Client: The target is the DUF302 domain-containing protein from Gemella, possibly just one domain of it.

Target sequence: MEKYLINDEFVNVKSRIEEYLEKNNIHQFLNINQGEYAKNVDLELEDIQYVIFGNPKVGTLLMQDDLYLSFNLPLKLLLIKREDKTEVLYEKPTSWLKEDHSDRIKEILPKMDNLYLDIIKHLEA

Starting nanobody: EVQLVESGGGLVQPGGSLRLSCAASGVTSSTVMMGWFRQAPGKGREFVATHNRFRNLDRTNYADSVKGRFTISRDNAGNSVYLQMNSLRAEDTAVYYCLFDPEEAGDYFLGDTYWGQGTQVTVSS

This is the structural model for those sequences.
Amino acid sequence: MEKYLINDEFVNVKSRIEEYLEKNNIHQFLNINQGEYAKNVDLELEDIQYVIFGNPKVGTLLMQDDLYLSFNLPLKLLLIKREDKTEVLYEKPTSWLKEDHSDRIKEILPKMDNLYLDIIKHLEA
Amino acid sequence: EVQLVESGGGLVQPGGSLRLSCAASGVTSSTVMMGWFRQAPGKGREFVATHNRFRNLDRTNYADSVKGRFTISRDNAGNSVYLQMNSLRAEDTAVYYCLFDPEEAGDYFLGDTYWGQGTQVTVSS
């Protein structure tokens, strides 16, 4: 699990990720706000947001080669509010690699690692 | 036609160092990603490291098994990638394959990936 502390407020980090994804033509499938769900049942929780994203064509090709990657896909970022800063977490896609995976999986997953790193560097700028 | 020329493999003692090089020629566009995979006898190819140049920023990524011991770097003037391998262990014994992914019109994830012929690294007492 990769974890980064971004020196920017939660709402700003969330917006910057959404803007990055839109600018790069990356589909956002779903946003899940755990803090809002906690409020709905009268409980307290820090702001926690899943941003679930990907490219359906790429994801489908990967899952055709290994159907069980459907547990790991789509890609996701977890945002956690930390006072005036934001933690951003993800799991490296190359951590999913198996020895017997196809060349297509082995070629694509490192690029997905690089996508996450590019998002982080964007947030740190 | 893209051609990859790998060099720097050899026999080295545990704890030793080795530097691999890979030069790409025949490239007509900017290189997005270069990197290294390795293949031990009887196993599939395993991710080692990538160097991604996206926009004006360089990104490096490492497998957990080599992080802190291996350093990937890239020639600013050309399409060459290097892998400095320190604190070598017996489990690092493998054929190391250079990977090259030029910038493609259309799709970063699904572009053509070129592989080198491999260079043997043997870590033995």

Consultant: All structures and binding effects discussed here are predicted by computation, not measured in a laboratory.

Client: Numbering each chain sequentially, what happens when the binder gets F54L and L57F in CDR2, plus D101N in CDR3?

Consultant: The variant is inferior by the score. In the parent, meaning the best design so far, F54 rests against target D118, L57 grazes target K121, and D101 forms a salt bridge with target K111. The variant has no reliable pose, and no single mutation can be blamed.

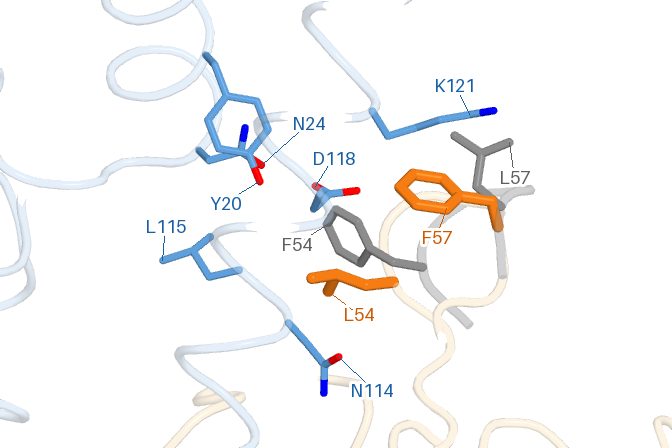
F54L and L57F are shown near target N114, D118 and K121, with old side chains gray, new ones orange and target residues blue. The close-ups each come from a single predicted structure, whose polar contacts are dashed; a bond that most other predictions lack is treated as absent in the text.

Client: What about T113H in CDR3?

Consultant: It is predicted to be harmful. The parent's small threonine sits against target E107. A bulkier histidine ring may fit poorly there, though the variant's placement is too uncertain to tell.

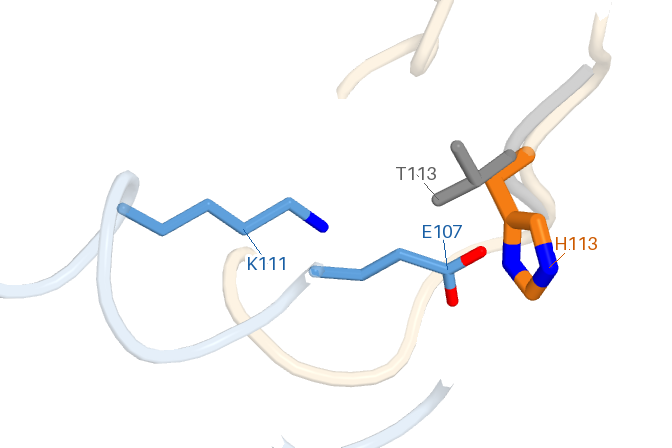
T113H is shown with target E107 and K111.

Client: And Y108F, in the same loop?

Consultant: Computed binding goes down. Binder Y108 lies against target K111 and hydrogen-bonds to it through the backbone. Phenylalanine could in principle do both, so those contacts do not explain the loss. The missing hydroxyl may matter, but there is no dependable pose to show how.

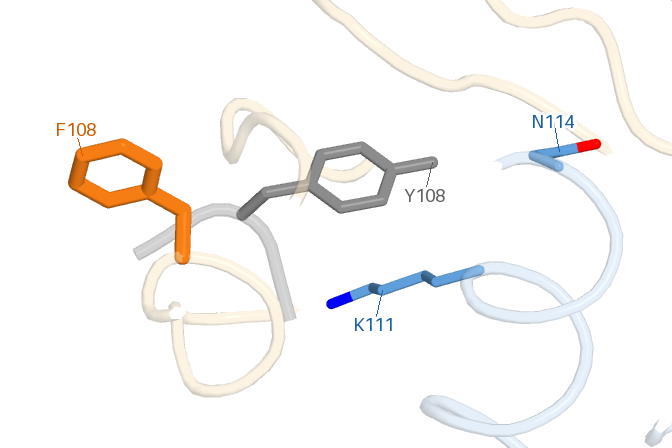
Y108F is shown with target K111 and N114.

Client: How does T50S in CDR2 fare together with D101G and Y108S?

Consultant: That variant underperforms in silico. Binder T50 only brushes target P110 and N114, whereas D101 and Y108 both engage target K111. Shrinking them plausibly strips away charge pairing and packing around that lysine, but the pose is uncertain and the effects cannot be separated.

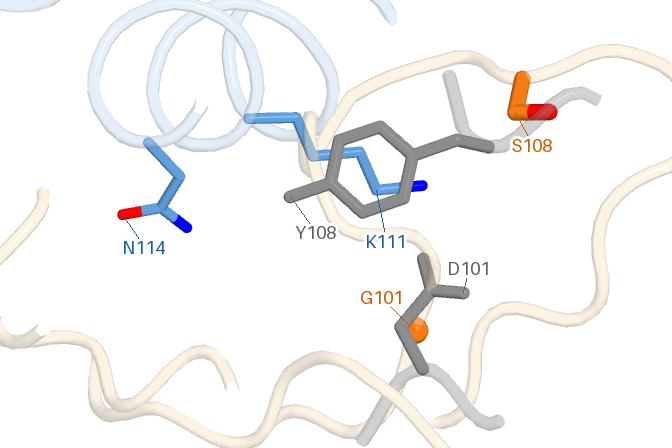
Y108S and D101G are laid onto the parent's pose beside target K111 and N114.

Client: What does Y108D do?

Consultant: It is predicted to be damaging. Aspartate might seem a natural partner for target K111, yet no convincing pose emerges. I infer that a negative charge cannot replace the tyrosine's broad contact with the lysine.

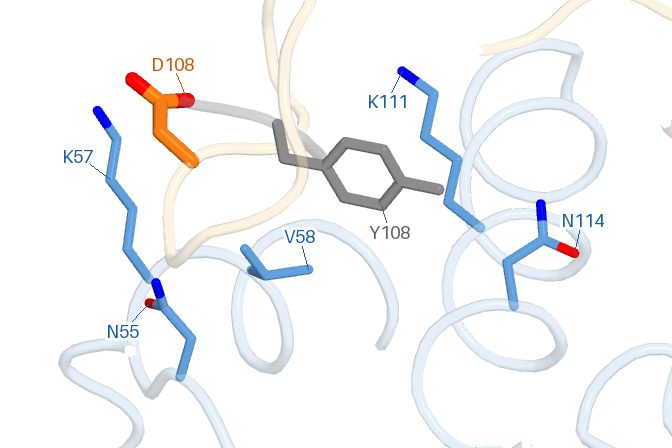
Y108D is laid onto the parent's pose near target K57, V58, K111 and N114.

Client: What about R59N in CDR2?

Consultant: Computed binding goes up, and this variant becomes the parent. The arginine lay against target L117, D118 and K121, with a salt bridge to D118. Asparagine gives up D118, keeps the other contacts and hydrogen-bonds to K121. A neutral, polar side chain may suit the neighborhood of that lysine better than another positive charge.

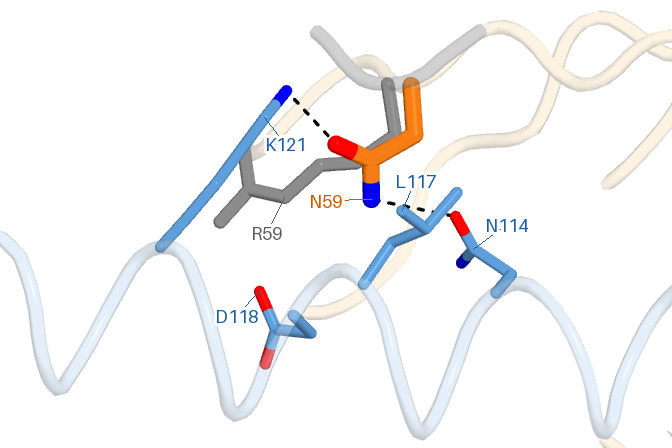
R59N is shown with target N114, L117, D118 and K121.

Client: Next is F109D in CDR3.

Consultant: It is far inferior by the score. Binder F109 nestles among target V58, K111, M112 and L115, a largely hydrophobic patch. Aspartate leaves no trustworthy pose, probably because it removes the ring and puts a charge where shedding water is costly.

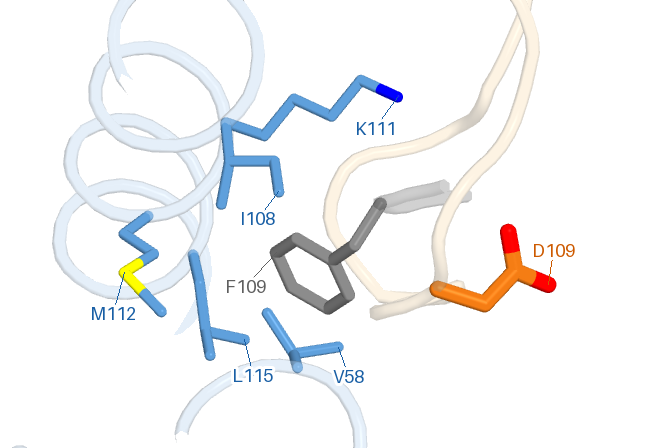
F109D is shown with target V58, K111, M112 and L115.

Client: And L57K in CDR2?

Consultant: This is predicted to be helpful, so it joins R59N in the parent. Leucine only skimmed target D118, and lysine makes light contact with D118, K121 and H122. A positive charge near D118 may be favorable, and lysine suits an exposed position, but such faint contacts do not settle the reason.

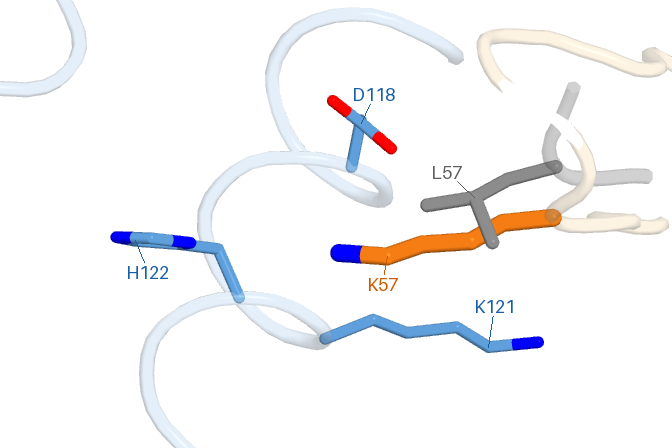
L57K is shown with target D118, K121 and H122.

Client: How does F109I compare?

Consultant: It underperforms the parent in silico. Isoleucine keeps contact with target V58 and K111, and has a backbone hydrogen bond to K111, but loses M112 and L115. Binder Y108 also loses a hydrogen bond that it makes to target N114 in this parent. New backbone bonds from binder G44 to target E99 and binder G111 to target K111 do not compensate. The patch seems to need phenylalanine's reach as well as its hydrophobicity.

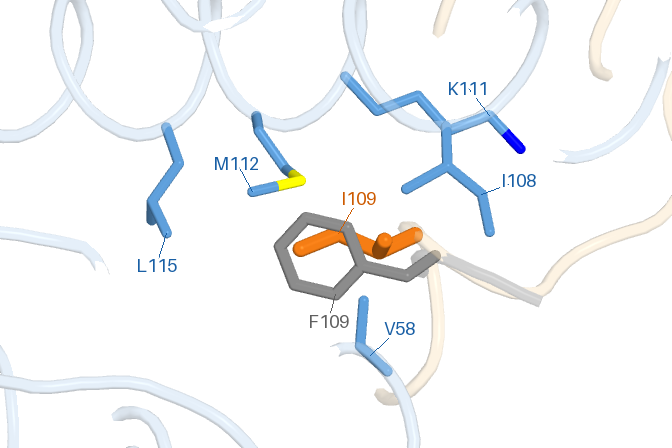
F109I is shown with target V58, K111, M112 and L115.

Client: What if D101V, Y108P and T113H come together?

Consultant: Computed binding goes down sharply, with no credible pose. Valine cannot form the salt bridge to target K111, proline lacks the tyrosine's aromatic ring and constrains the backbone, and histidine changes the contact with target E107. T113H is already unfavorable alone, but each mutation's share here is unknown.

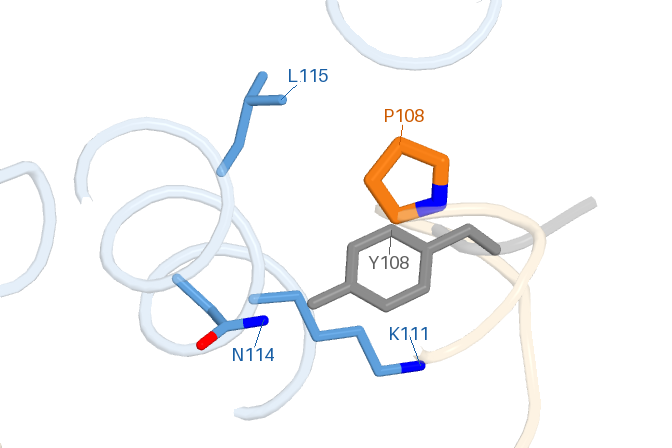
Y108P is shown with target K111, N114 and L115.

Client: What does F54L do by itself?

Consultant: It is predicted to be harmless, with no real gain, so the parent stays. Leucine rests against target D118 as phenylalanine does, although binder F37 loses contact with target P110. An aromatic ring appears unnecessary at binder position 54.

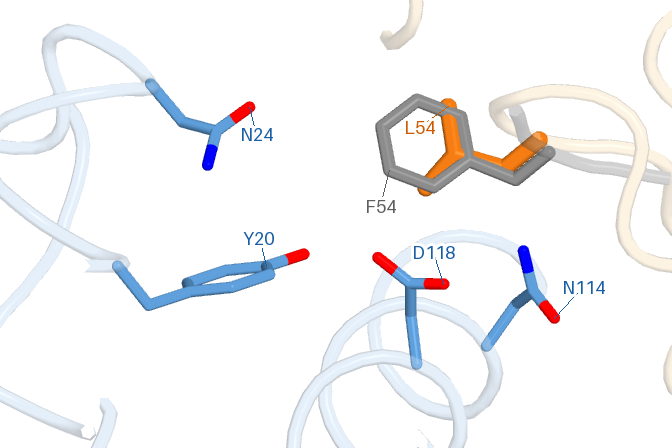
F54L is shown with target Y20, N24, N114 and D118.

Client: And F54L combined with Y108F and G111A in CDR3?

Consultant: That combination is predicted to be very damaging. Binder F108 retains packing and a backbone hydrogen bond with target K111, but loses the tyrosine's bonds to target N114 and to the backbone of K111. Binder N59 also loses a hydrogen bond to N114, and L54 now only grazes target D118. Binder position 111 has little contact as either glycine or alanine. The lost hydroxyl is a plausible contributor, given Y108F alone, but alanine could also strain the loop.

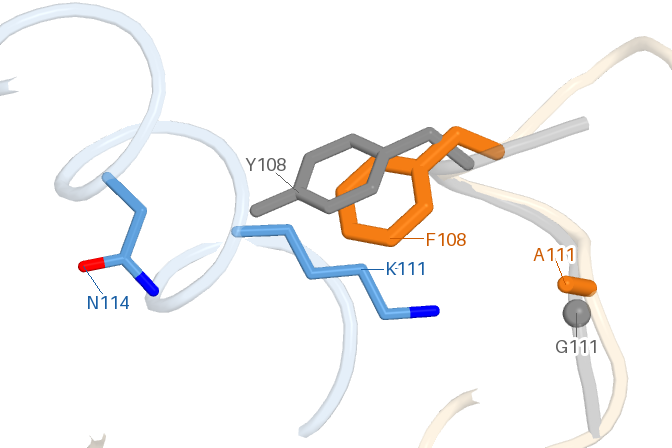
Y108F and G111A are shown with target K111 and N114.

Client: What about R55K in CDR2?

Consultant: Computed binding is essentially unchanged, and the mutation is not kept. Lysine hydrogen-bonds to target N24 just as arginine does, so either long, basic donor seems to serve.

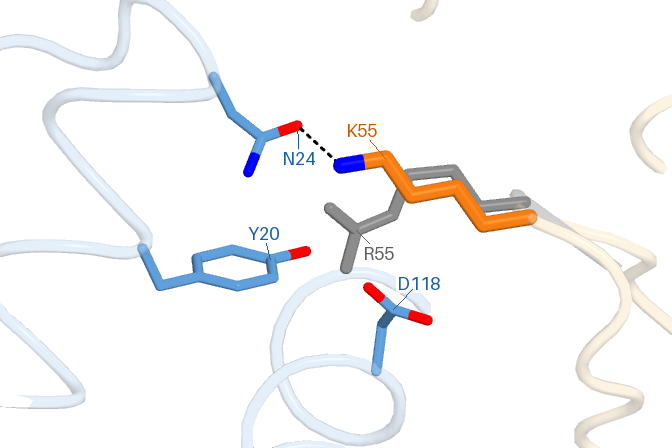
R55K is shown with target Y20, N24 and D118.

Client: How does D101M fare?

Consultant: It is predicted to be tolerated, roughly level with the parent, which keeps D101. The salt bridge to target K111 disappears, while methionine lies against both K111 and E107. Packing along their side-chain carbons may offset the lost charge pair, so the bridge looks replaceable.

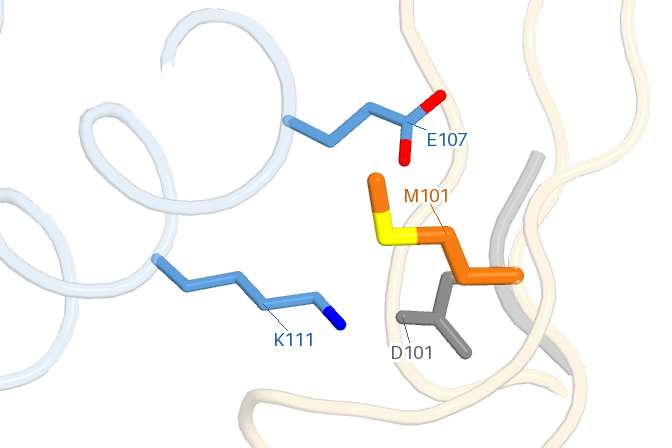
D101M is shown with target E107 and K111.

Client: And Y108K?

Consultant: The variant is inferior by the score. Tyrosine packs against target K111 and hydrogen-bonds to both K111 and N114, whereas lysine makes only glancing contact with target N24 and K111. Losing that network probably matters, and placing a positive charge near K111 may add to the cost.

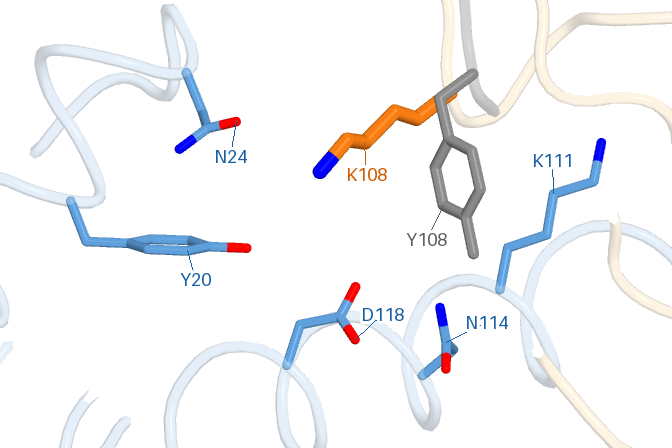
Y108K is shown with target N24, K111 and N114.

Client: What happens with F54L, R55N and D58E, all in CDR2?

Consultant: This variant outperforms the parent in silico by a wide margin and replaces it. Binder L54 contacts target L115 as well as D118. Where arginine bonded only to target N24, binder N55 hydrogen-bonds to Y20, N24 and D118. Binder E58 keeps the aspartate's backbone bond to target K121.

Nearby, binder K57 now settles against target D118 and K121 and forms a salt bridge with D118, while binder M33 loses contact with target P110. The loop appears to fit more snugly, perhaps because the short amide can both donate and accept hydrogen bonds. F54L alone is neutral, but R55N and D58E are never tested separately, so the credit belongs to the combination.

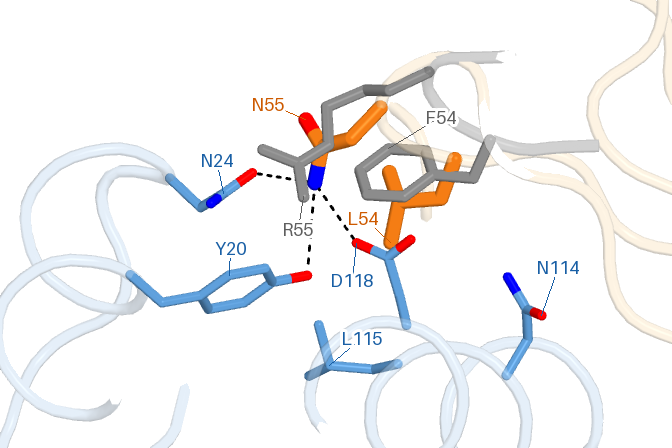
F54L and R55N are shown with target Y20, N24, L115 and D118.

Client: Which design is best overall?

Consultant: That last variant, carrying F54L, R55N, L57K, D58E and R59N. It is far superior to the starting nanobody by the score, and its interface is predicted with confidence.

Final sequence: EVQLVESGGGLVQPGGSLRLSCAASGVTSSTVMMGWFRQAPGKGREFVATHNRLNNKENTNYADSVKGRFTISRDNAGNSVYLQMNSLRAEDTAVYYCLFDPEEAGDYFLGDTYWGQGTQVTVSS

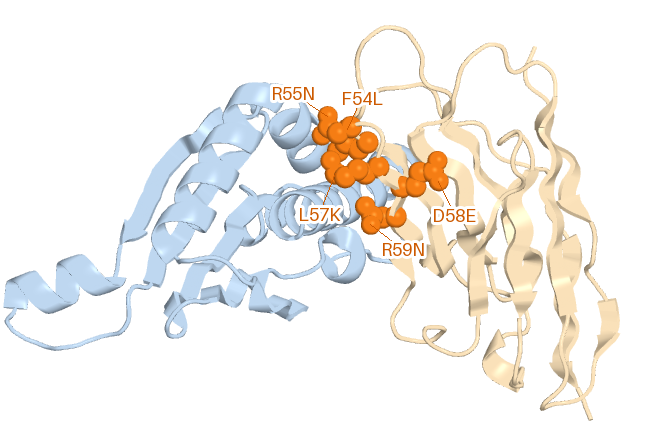
The whole final complex is shown with the target pale blue, the binder pale orange and side chains that differ from the start as orange spheres.

Client: So what does this target want from a binder?

Consultant: The predictions favor a CDR3 that surrounds target K111. That means a large hydrophobic ring at binder 109, reaching target V58, M112 and L115, and tyrosine at binder 108, packing against K111 and bonding to N114. Binder 101 accepts either aspartate's salt bridge or methionine's packing.

In CDR2, they favor asparagine at 59 for target N114 and K121, and lysine at 57 near target D118. Leucine at 54, asparagine at 55 and glutamate at 58 are favored as a set, with the asparagine linking target Y20, N24 and D118.

Other modelled contacts are never varied, so their weight is untested. They include binder L110 against target V58 and L61, framework F37 and F47 around target P110, W115 at target E107, and the salt bridge from binder D64 to target K92.

The predictions argue against aspartate or isoleucine at binder 109, histidine in place of threonine at 113, and a charged residue or even phenylalanine at 108.